User: The target is beta-phosphoglucomutase from Spirochaetia, possibly a single domain of it, and the binder is a 63-residue minibinder.

Target: MNIKLLIFDMDGTLVDSADANYSAYATALEEVGVELTREFFDIHCFNGQHYTQFLPQLMPGESQEAIKKVHARKQEVYARNLDQLSVHPYLKSLIVQQKETLKIALSTGAARVAVDNILPIMGLENVFDLVLTGDDIQNKKPHPEIFLRTMEYFHTEPHETVIFEDSDIGLEAARLTKAWVFQVHQWANND

Starting binder: MSSKKRELRLINSKNPIKVEVVEEGYLKLVVPPGVSEEEYVETVVEVIEALNTGDYEIVEVKD

Predicted starting complex, target first:
Amino acid sequence: MNIKLLIFDMDGTLVDSADANYSAYATALEEVGVELTREFFDIHCFNGQHYTQFLPQLMPGESQEAIKKVHARKQEVYARNLDQLSVHPYLKSLIVQQKETLKIALSTGAARVAVDNILPIMGLENVFDLVLTGDDIQNKKPHPEIFLRTMEYFHTEPHETVIFEDSDIGLEAARLTKAWVFQVHQWANND
Amino acid sequence: MSSKKRELRLINSKNPIKVEVVEEGYLKLVVPPGVSEEEYVETVVEVIEALNTGDYEIVEVKD
Repeated sequence: MNIKLLIFDMDGTLVDSADANYSAYATALEEVGVELTREFFDIHCFNGQHYTQFLPQLMPGESQEAIKKVHARKQEVYARNLDQLSVHPYLKSLIVQQKETLKIALSTGAARVAVDNILPIMGLENVFDLVLTGDDIQNKKPHPEIFLRTMEYFHTEPHETVIFEDSDIGLEAARLTKAWVFQVHQWANND
Repeated sequence: MSSKKRELRLINSKNPIKVEVVEEGYLKLVVPPGVSEEEYVETVVEVIEALNTGDYEIVEVKD
């Protein structure tokens, strides 16, 4: 019995991205006359849900095209605010050290464009053997699809796999695979 | 709800990081303040190796 594959989530696991995401959505929504409070964002937006699930709640009666336009604008603003992100230094070190002996994958609900912008600035551009994003799957977390497809790509069994996750939705998706699940302590406070 | 804390313990490990068992197959690293990057990485590697060999035990801890 050998562990062969480590799978990592991005937002809240490898990257502390909540403030930058809130700022970007608040900006994009303000431009179309919608106020986004931090409380609403924390509860309904930054909980593992995809924007197609939460933006309609903030934009009732608006077309899918209008919703996509707000999300595209959010991604533009987010790309300018990447200095607000930080990488989990201990998990980054783990990945860099283990990539010589294990397969390393990123499995995230984030959009492909966000991943492509974030990984270079975090020094993680070339460390993953596979990256699957929210744009690559049909069934979002808590459905296990993204993790099952990652394991299928590497031909690994659940007992050969460790999944690192932080959110309730992501941890449920991971648990359903029967792989080993490491719940990440989110962003250790020095206190 | 009233379940007791369980830990995964490595044989002969003196690592300050605790590995809490949330449920079967589901582990949480409890990292005290001041743990170095090296200690964190060594612990994760040791846990992965123990999963490979079965050289661990799961114990109940009080409180």

Where is the site?

Advisor: It spans the target's strand around W180 to Q183, the nearby L171 and R175, a helix running through Y90, S93 and L94, and the N-terminus. The binder lays its third strand alongside the target's strand and rests its helix beside it. All structures here, and all verdicts on binding, are computed rather than measured.

User: Would the binder substitutions Y26->K/K28->A/L29->Y/Y56->F compromise its hold on the target?

Advisor: Likely yes, so the start remains the running best. On the third strand, K26 keeps the target's L171 and V181 but loses Q183, which the short A28 now only grazes. Y29 gains the target's F182 and F56 settles against W180, while binder V47 leaves F182. The added aromatic contacts apparently fail to compensate, though no single substitution can be blamed.

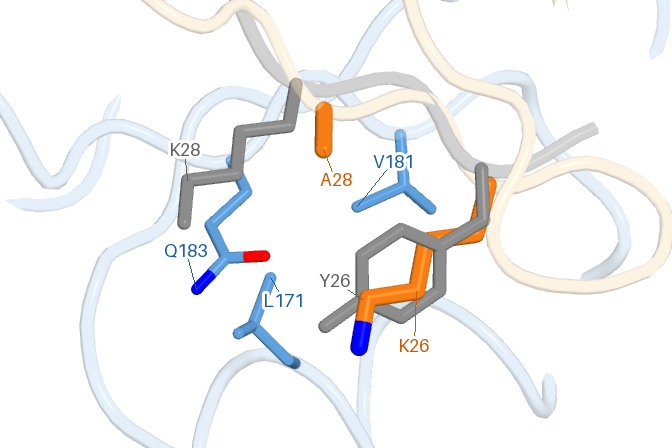
Y26->K/K28->A near the target's L171, V181 and Q183, with old side chains gray, new ones orange and target residues blue. Throughout, dashed lines are the polar contacts of just the one model drawn; only those that persist from model to model count as bonds in the text.

User: Say whether V41->T raises binding.

Advisor: It doesn't; predicted binding falls, and valine stays. In the binder's helix, V41 lies against the target's S93 and L94, whereas threonine contacts Y90 instead. The side chains are similar in size, so the likely problem is a hydroxyl replacing a methyl beside the greasy L94.

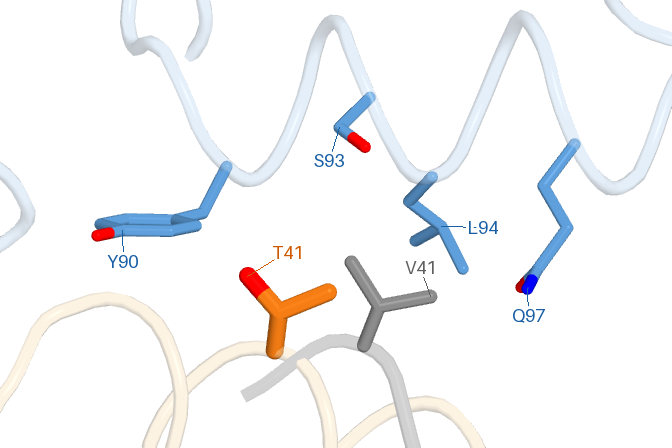
V41->T with the target's Y90, S93, L94 and Q97.

User: What does L27->W/K28->R/E37->K/L51->F do to affinity?

Advisor: It reduces predicted affinity, so the set is dropped. On the strand, W27 adds the target's W180 to its F182 contact, and R28 hydrogen-bonds to Q183 and reaches H185. In the helix, F51 keeps leucine's partners, but K37 loses glutamate's hydrogen bond to the target's S93. Binder V44 also parts from F164. The lost bond or crowding by larger rings could be responsible.

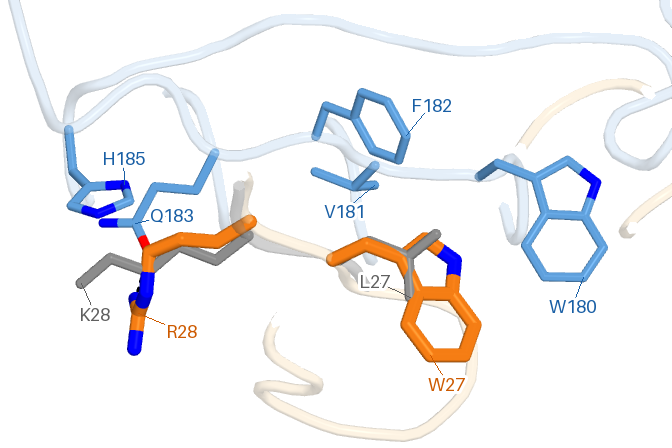
L27->W/K28->R beside the target's W180 to Q183 and H185.

User: Were the binder to carry L29->M, how would it fare against the running best?

Advisor: Likely on par, and leucine is retained. L29, on the third strand, only brushes the target's Q183. Flexible methionine reaches F182, but binder L27 loses that same ring, which looks like an even trade.

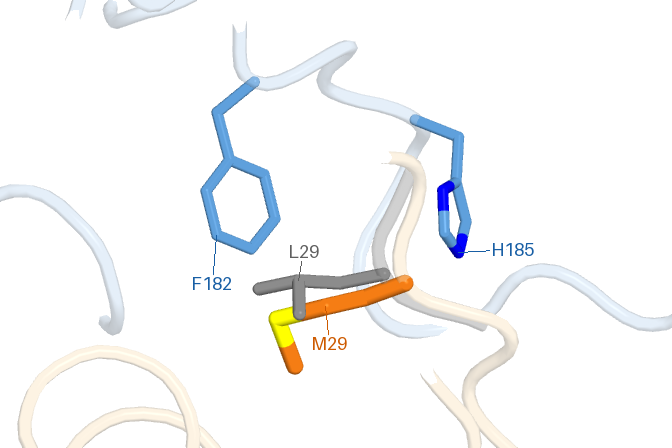
L29->M with the target's F182 and H185.

User: Is it true that V35->P would leave binding unaffected?

Advisor: No, binding is predicted to drop, so it is rejected. In the loop before the binder's helix, V35 makes a backbone hydrogen bond to the target's Y90; proline makes no lasting contact. Proline lacks an amide hydrogen and restricts the backbone, and either feature could break that bond.

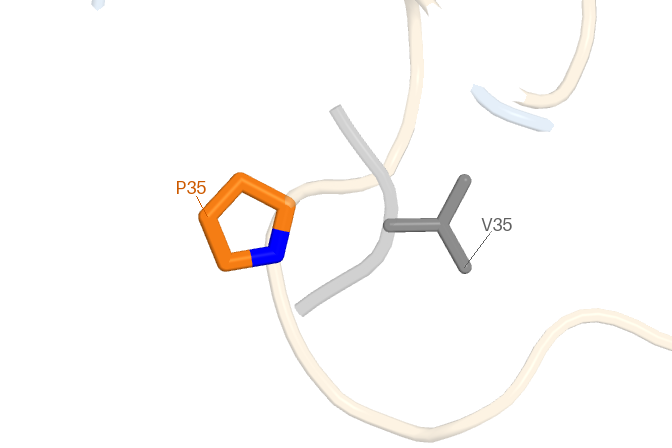
V35->P, with the old binder laid onto the new pose and no target residue close enough to draw.

User: Does P16->S push affinity up or down?

Advisor: Up, in the prediction, making this the running best. Neither residue at this loop position has a stable contact with the target. Binder L27 gains the target's W180, but that also happens with V41->T, so the contacts don't explain the gain.

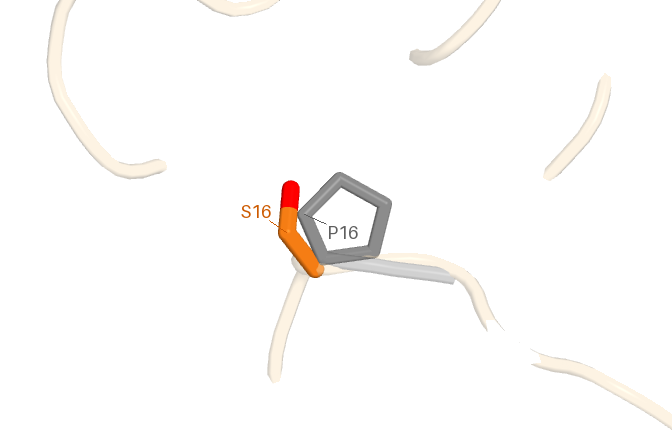
P16->S, with no target residue close enough to draw.

User: Would G25->N/Y26->H compromise the binder's hold?

Advisor: Unlikely; the hold would probably tighten, and both are carried forward. Just before the third strand, N25 preserves glycine's backbone pairing with the target's V181, while adding a hydrogen bond to the K178 backbone and contact with W180. H26 keeps tyrosine's partners, L171, V181 and Q183, and adds a hydrogen bond to R175. Compact polar side chains seem to suit this edge, though their shares of the gain are unresolved.

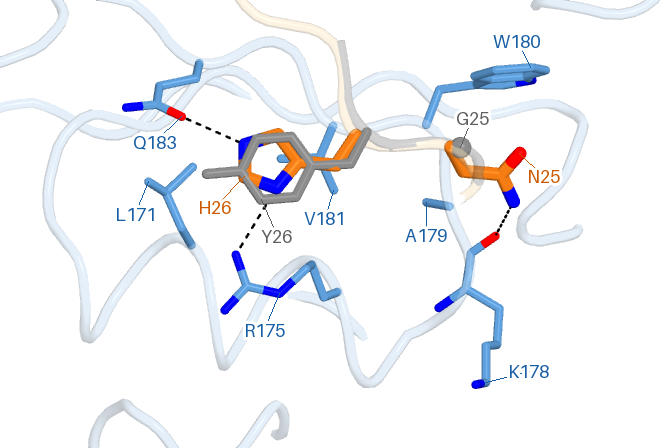
G25->N/Y26->H among the target's L171, R175, K178 to V181 and Q183.

User: Say whether S36->T raises binding.

Advisor: It doesn't; predicted binding is flat, and serine stays. Both residues only skim the target's Y90 from the loop before the helix, so the extra methyl appears to find nothing useful.

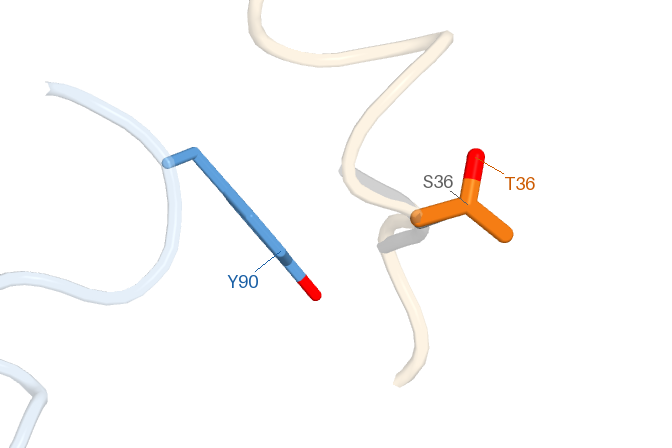
S36->T near the target's Y90.

User: What does V22->G do to affinity?

Advisor: It sharply reduces predicted affinity and is discarded. V22, on the second strand, has only marginal contact with the target's Q183, and glycine has none. Yet binder E23 loses its salt bridge to R175, and H26 stops packing against R175 and V181. New contacts, including a salt bridge from binder E24 to K178, don't rescue it. Glycine favors strands poorly, so it may loosen the hairpin that positions these neighbors.

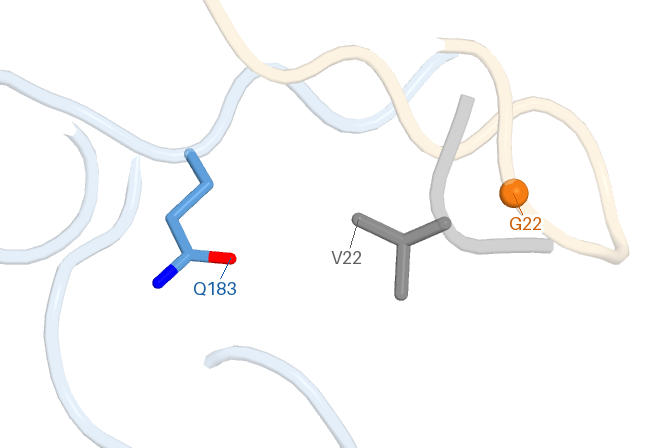
V22->G near the target's Q183.

User: Were the binder to carry K14->E/E37->D/E42->R/V47->L, how would it fare?

Advisor: Likely better, and this becomes the running best. In the helix, the shorter D37 keeps the hydrogen bond to the target's S93 but gives up Y90, and L47 contacts F182 as valine does. Positions 14 and 42 stay clear of the target. Elsewhere, binder V31 gains Y90 and V41 gains Q97, while V44 loses F164 and F182. The helix may seat a little differently, but the credit belongs to the set.

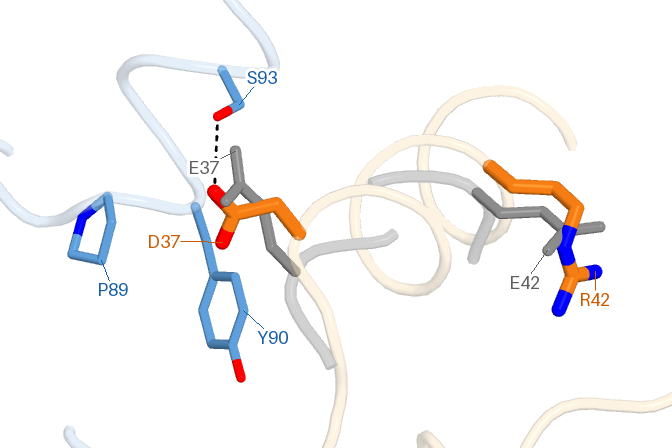
E37->D/E42->R with the target's P89, Y90 and S93.

User: Is it true that L27->T/L47->R would leave binding unaffected?

Advisor: No, predicted binding drops steeply, and both leucines stay. T27 retains the strand's backbone bonds to the target's V181 and Q183 but loses leucine's packing on W180 and F182. R47 still touches F182, but brings a charge to a nonpolar patch. Either could be costly, and together they suggest that strand pairing needs hydrophobic support.

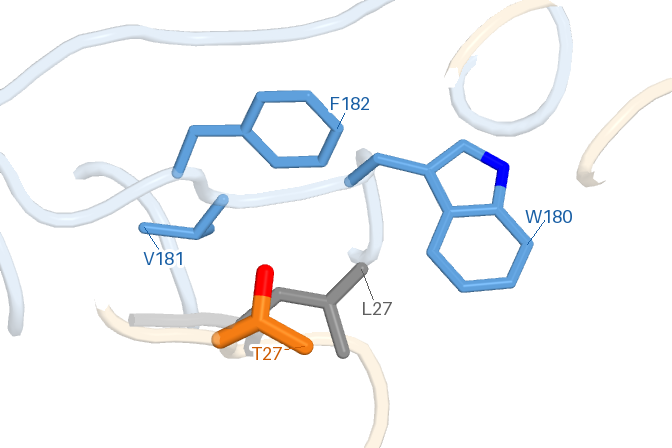
L27->T with the target's W180, V181 and F182.

User: Does V22->Q push affinity up or down?

Advisor: Neither direction, the prediction suggests, so valine remains. Glutamine grazes the target's Q183 just as valine does. Taken with the glycine result, this implies that the position needs a side chain that supports the strand, and a polar one will do.

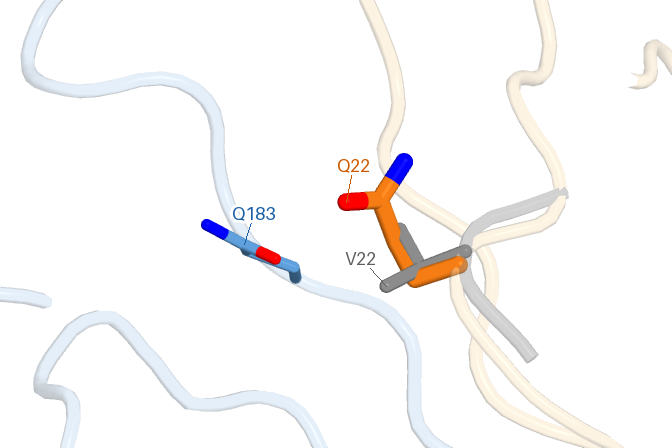
V22->Q near the target's Q183.

User: Would H26->V compromise the binder's hold?

Advisor: Unlikely; the hold probably stays the same, and histidine is kept. Valine still lies against the target's R175 and V181, but loses L171, Q183 and histidine's hydrogen bonds. Those bonds therefore look dispensable, perhaps because exposed groups can bond to water instead, or because valine's preference for strands compensates.

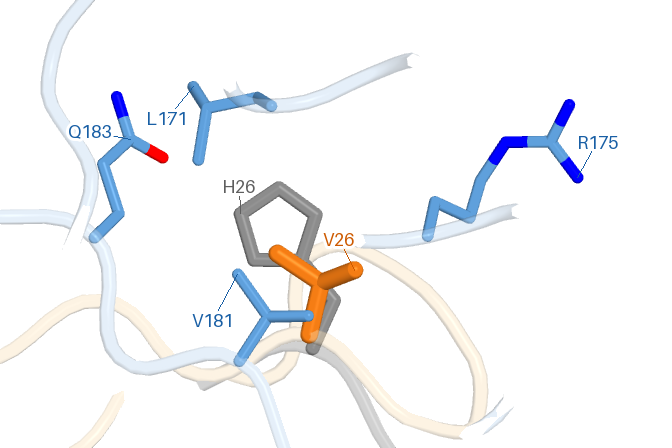
H26->V with the target's L171, R175, V181 and Q183.

User: Say whether L47->I raises binding.

Advisor: It doesn't; computed binding is level, and leucine stays. Both isomers offer a nonpolar surface from the helix to the target's F182. Binder H26 loses its packing on Q183 and L27 loses W180, without evident cost.

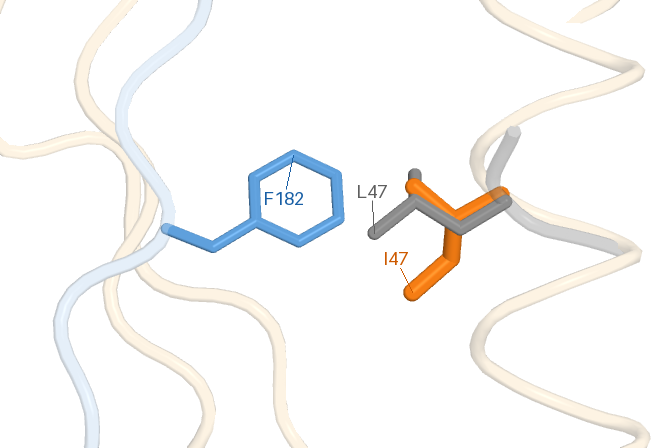
L47->I against the target's F182.

User: What does V41->A/N52->S do to affinity?

Advisor: It reduces predicted affinity, so neither is adopted. A41 gives up the target's S93, L94 and Q97 for Y90, and binder D37 loses its bond to S93. At the helix's far end, S52 keeps asparagine's hydrogen bond to the target's I3 backbone but loses M1. The shift at 41 echoes threonine's, which makes alanine a suspect, though serine may contribute.

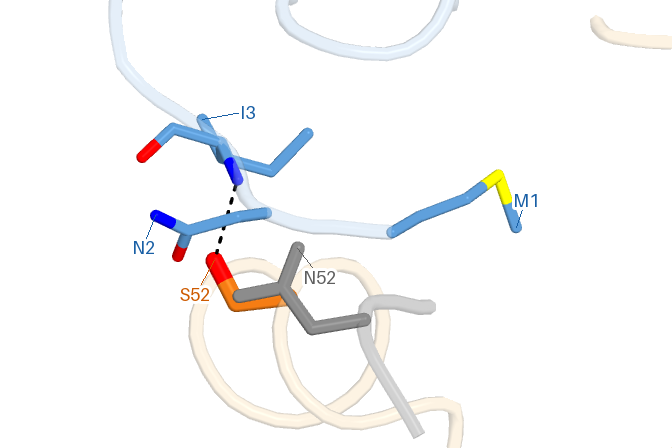
N52->S with the target's M1, N2 and I3.

User: Were the binder to carry L29->V/Y40->F/V41->I/L51->W, how would it fare?

Advisor: Likely far worse than the running best, which stands. V29 keeps the backbone pairing with the target's Q183. In the helix, I41 keeps valine's partners, F40 adds V184 to Y90 and L91, and W51 holds W180 but loses F182. Such modest contact changes hardly explain the large fall. Tryptophan's bulk or the missing tyrosine hydroxyl might matter, but neither is tested alone.

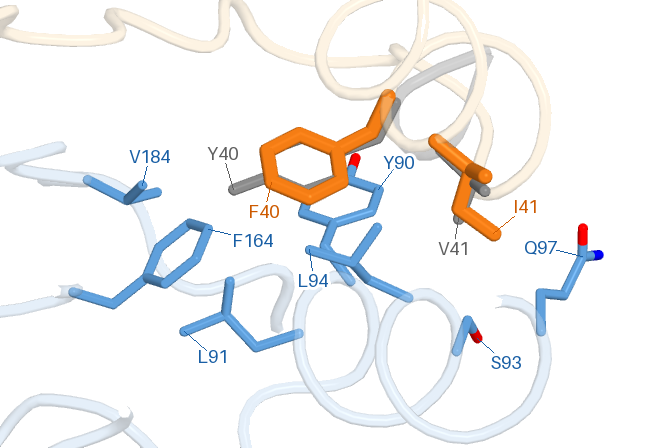
Y40->F/V41->I among the target's Y90, L91, S93, L94, Q97, F164 and V184.

User: Is it true that E23->D/Y40->M/L47->N/N52->H would leave binding unaffected?

Advisor: No, binding is expected to drop, and the set is rejected. On the second strand, the shorter D23 loses the salt bridge to the target's R175. M40 keeps Y90 but loses L91, and binder V31 loses Y90, as does the V35 backbone bond. N47 sets a polar amide against F182. H52 keeps the I3 backbone bond and adds one to N2, apparently too little to offset the other changes.

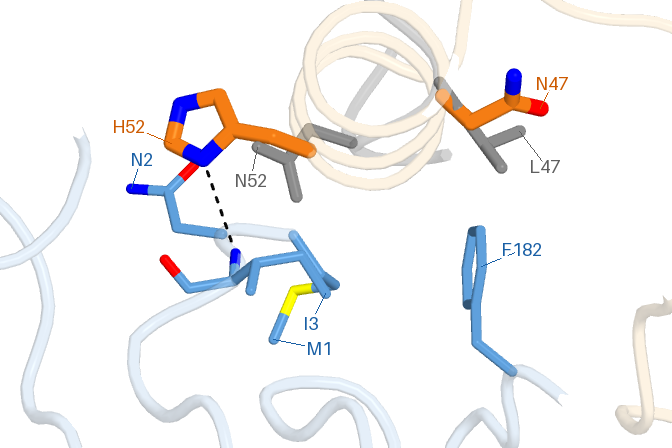
L47->N/N52->H with the target's M1, N2, I3 and F182.

User: Which design is best overall?

Advisor: The one carrying K14->E/P16->S/G25->N/Y26->H/E37->D/E42->R/V47->L. It is predicted to bind far better than the start, and its interface is modelled with confidence.

Final binder: MSSKKRELRLINSENSIKVEVVEENHLKLVVPPGVSDEEYVRTVVELIEALNTGDYEIVEVKD

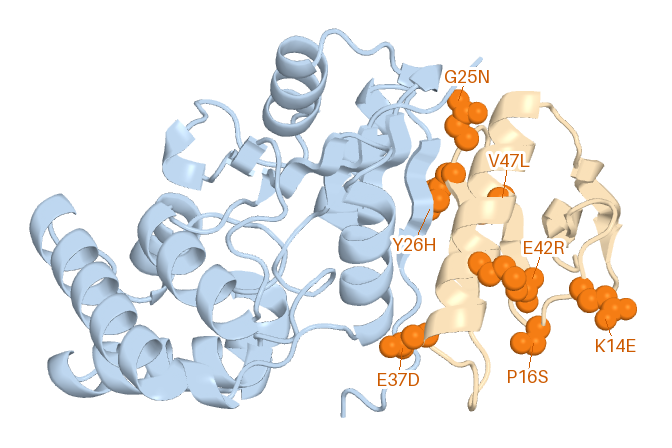
The whole final complex, with the target pale blue, the binder pale orange and side chains that differ from the start as orange spheres.

User: What does this target want from a binder?

Advisor: The predictions favor backbone pairing from binder positions 25, 27 and 29 to the target's V181 and Q183, backed by aliphatic side chains over W180 and F182: leucine at 27 and 51, and leucine or isoleucine at 47. Along the edge, they favor asparagine at 25, histidine or valine at 26, and glutamate at 23 to reach R175.

At the target's helix, they favor valine at binder position 41 against L94, tyrosine at 40 against Y90 and L91, an acidic residue at 37 bonding to S93, and a backbone at 35 able to bond to Y90. Asparagine at 52 ties the binder's helix to the target's I3 backbone.

They argue against glycine at 22, proline at 35 and threonine at 41. With less certainty, since these appear only in combinations, they also disfavor alanine at 41, polar or charged residues at 27 and 47, and bulky aromatics at 27 and 51.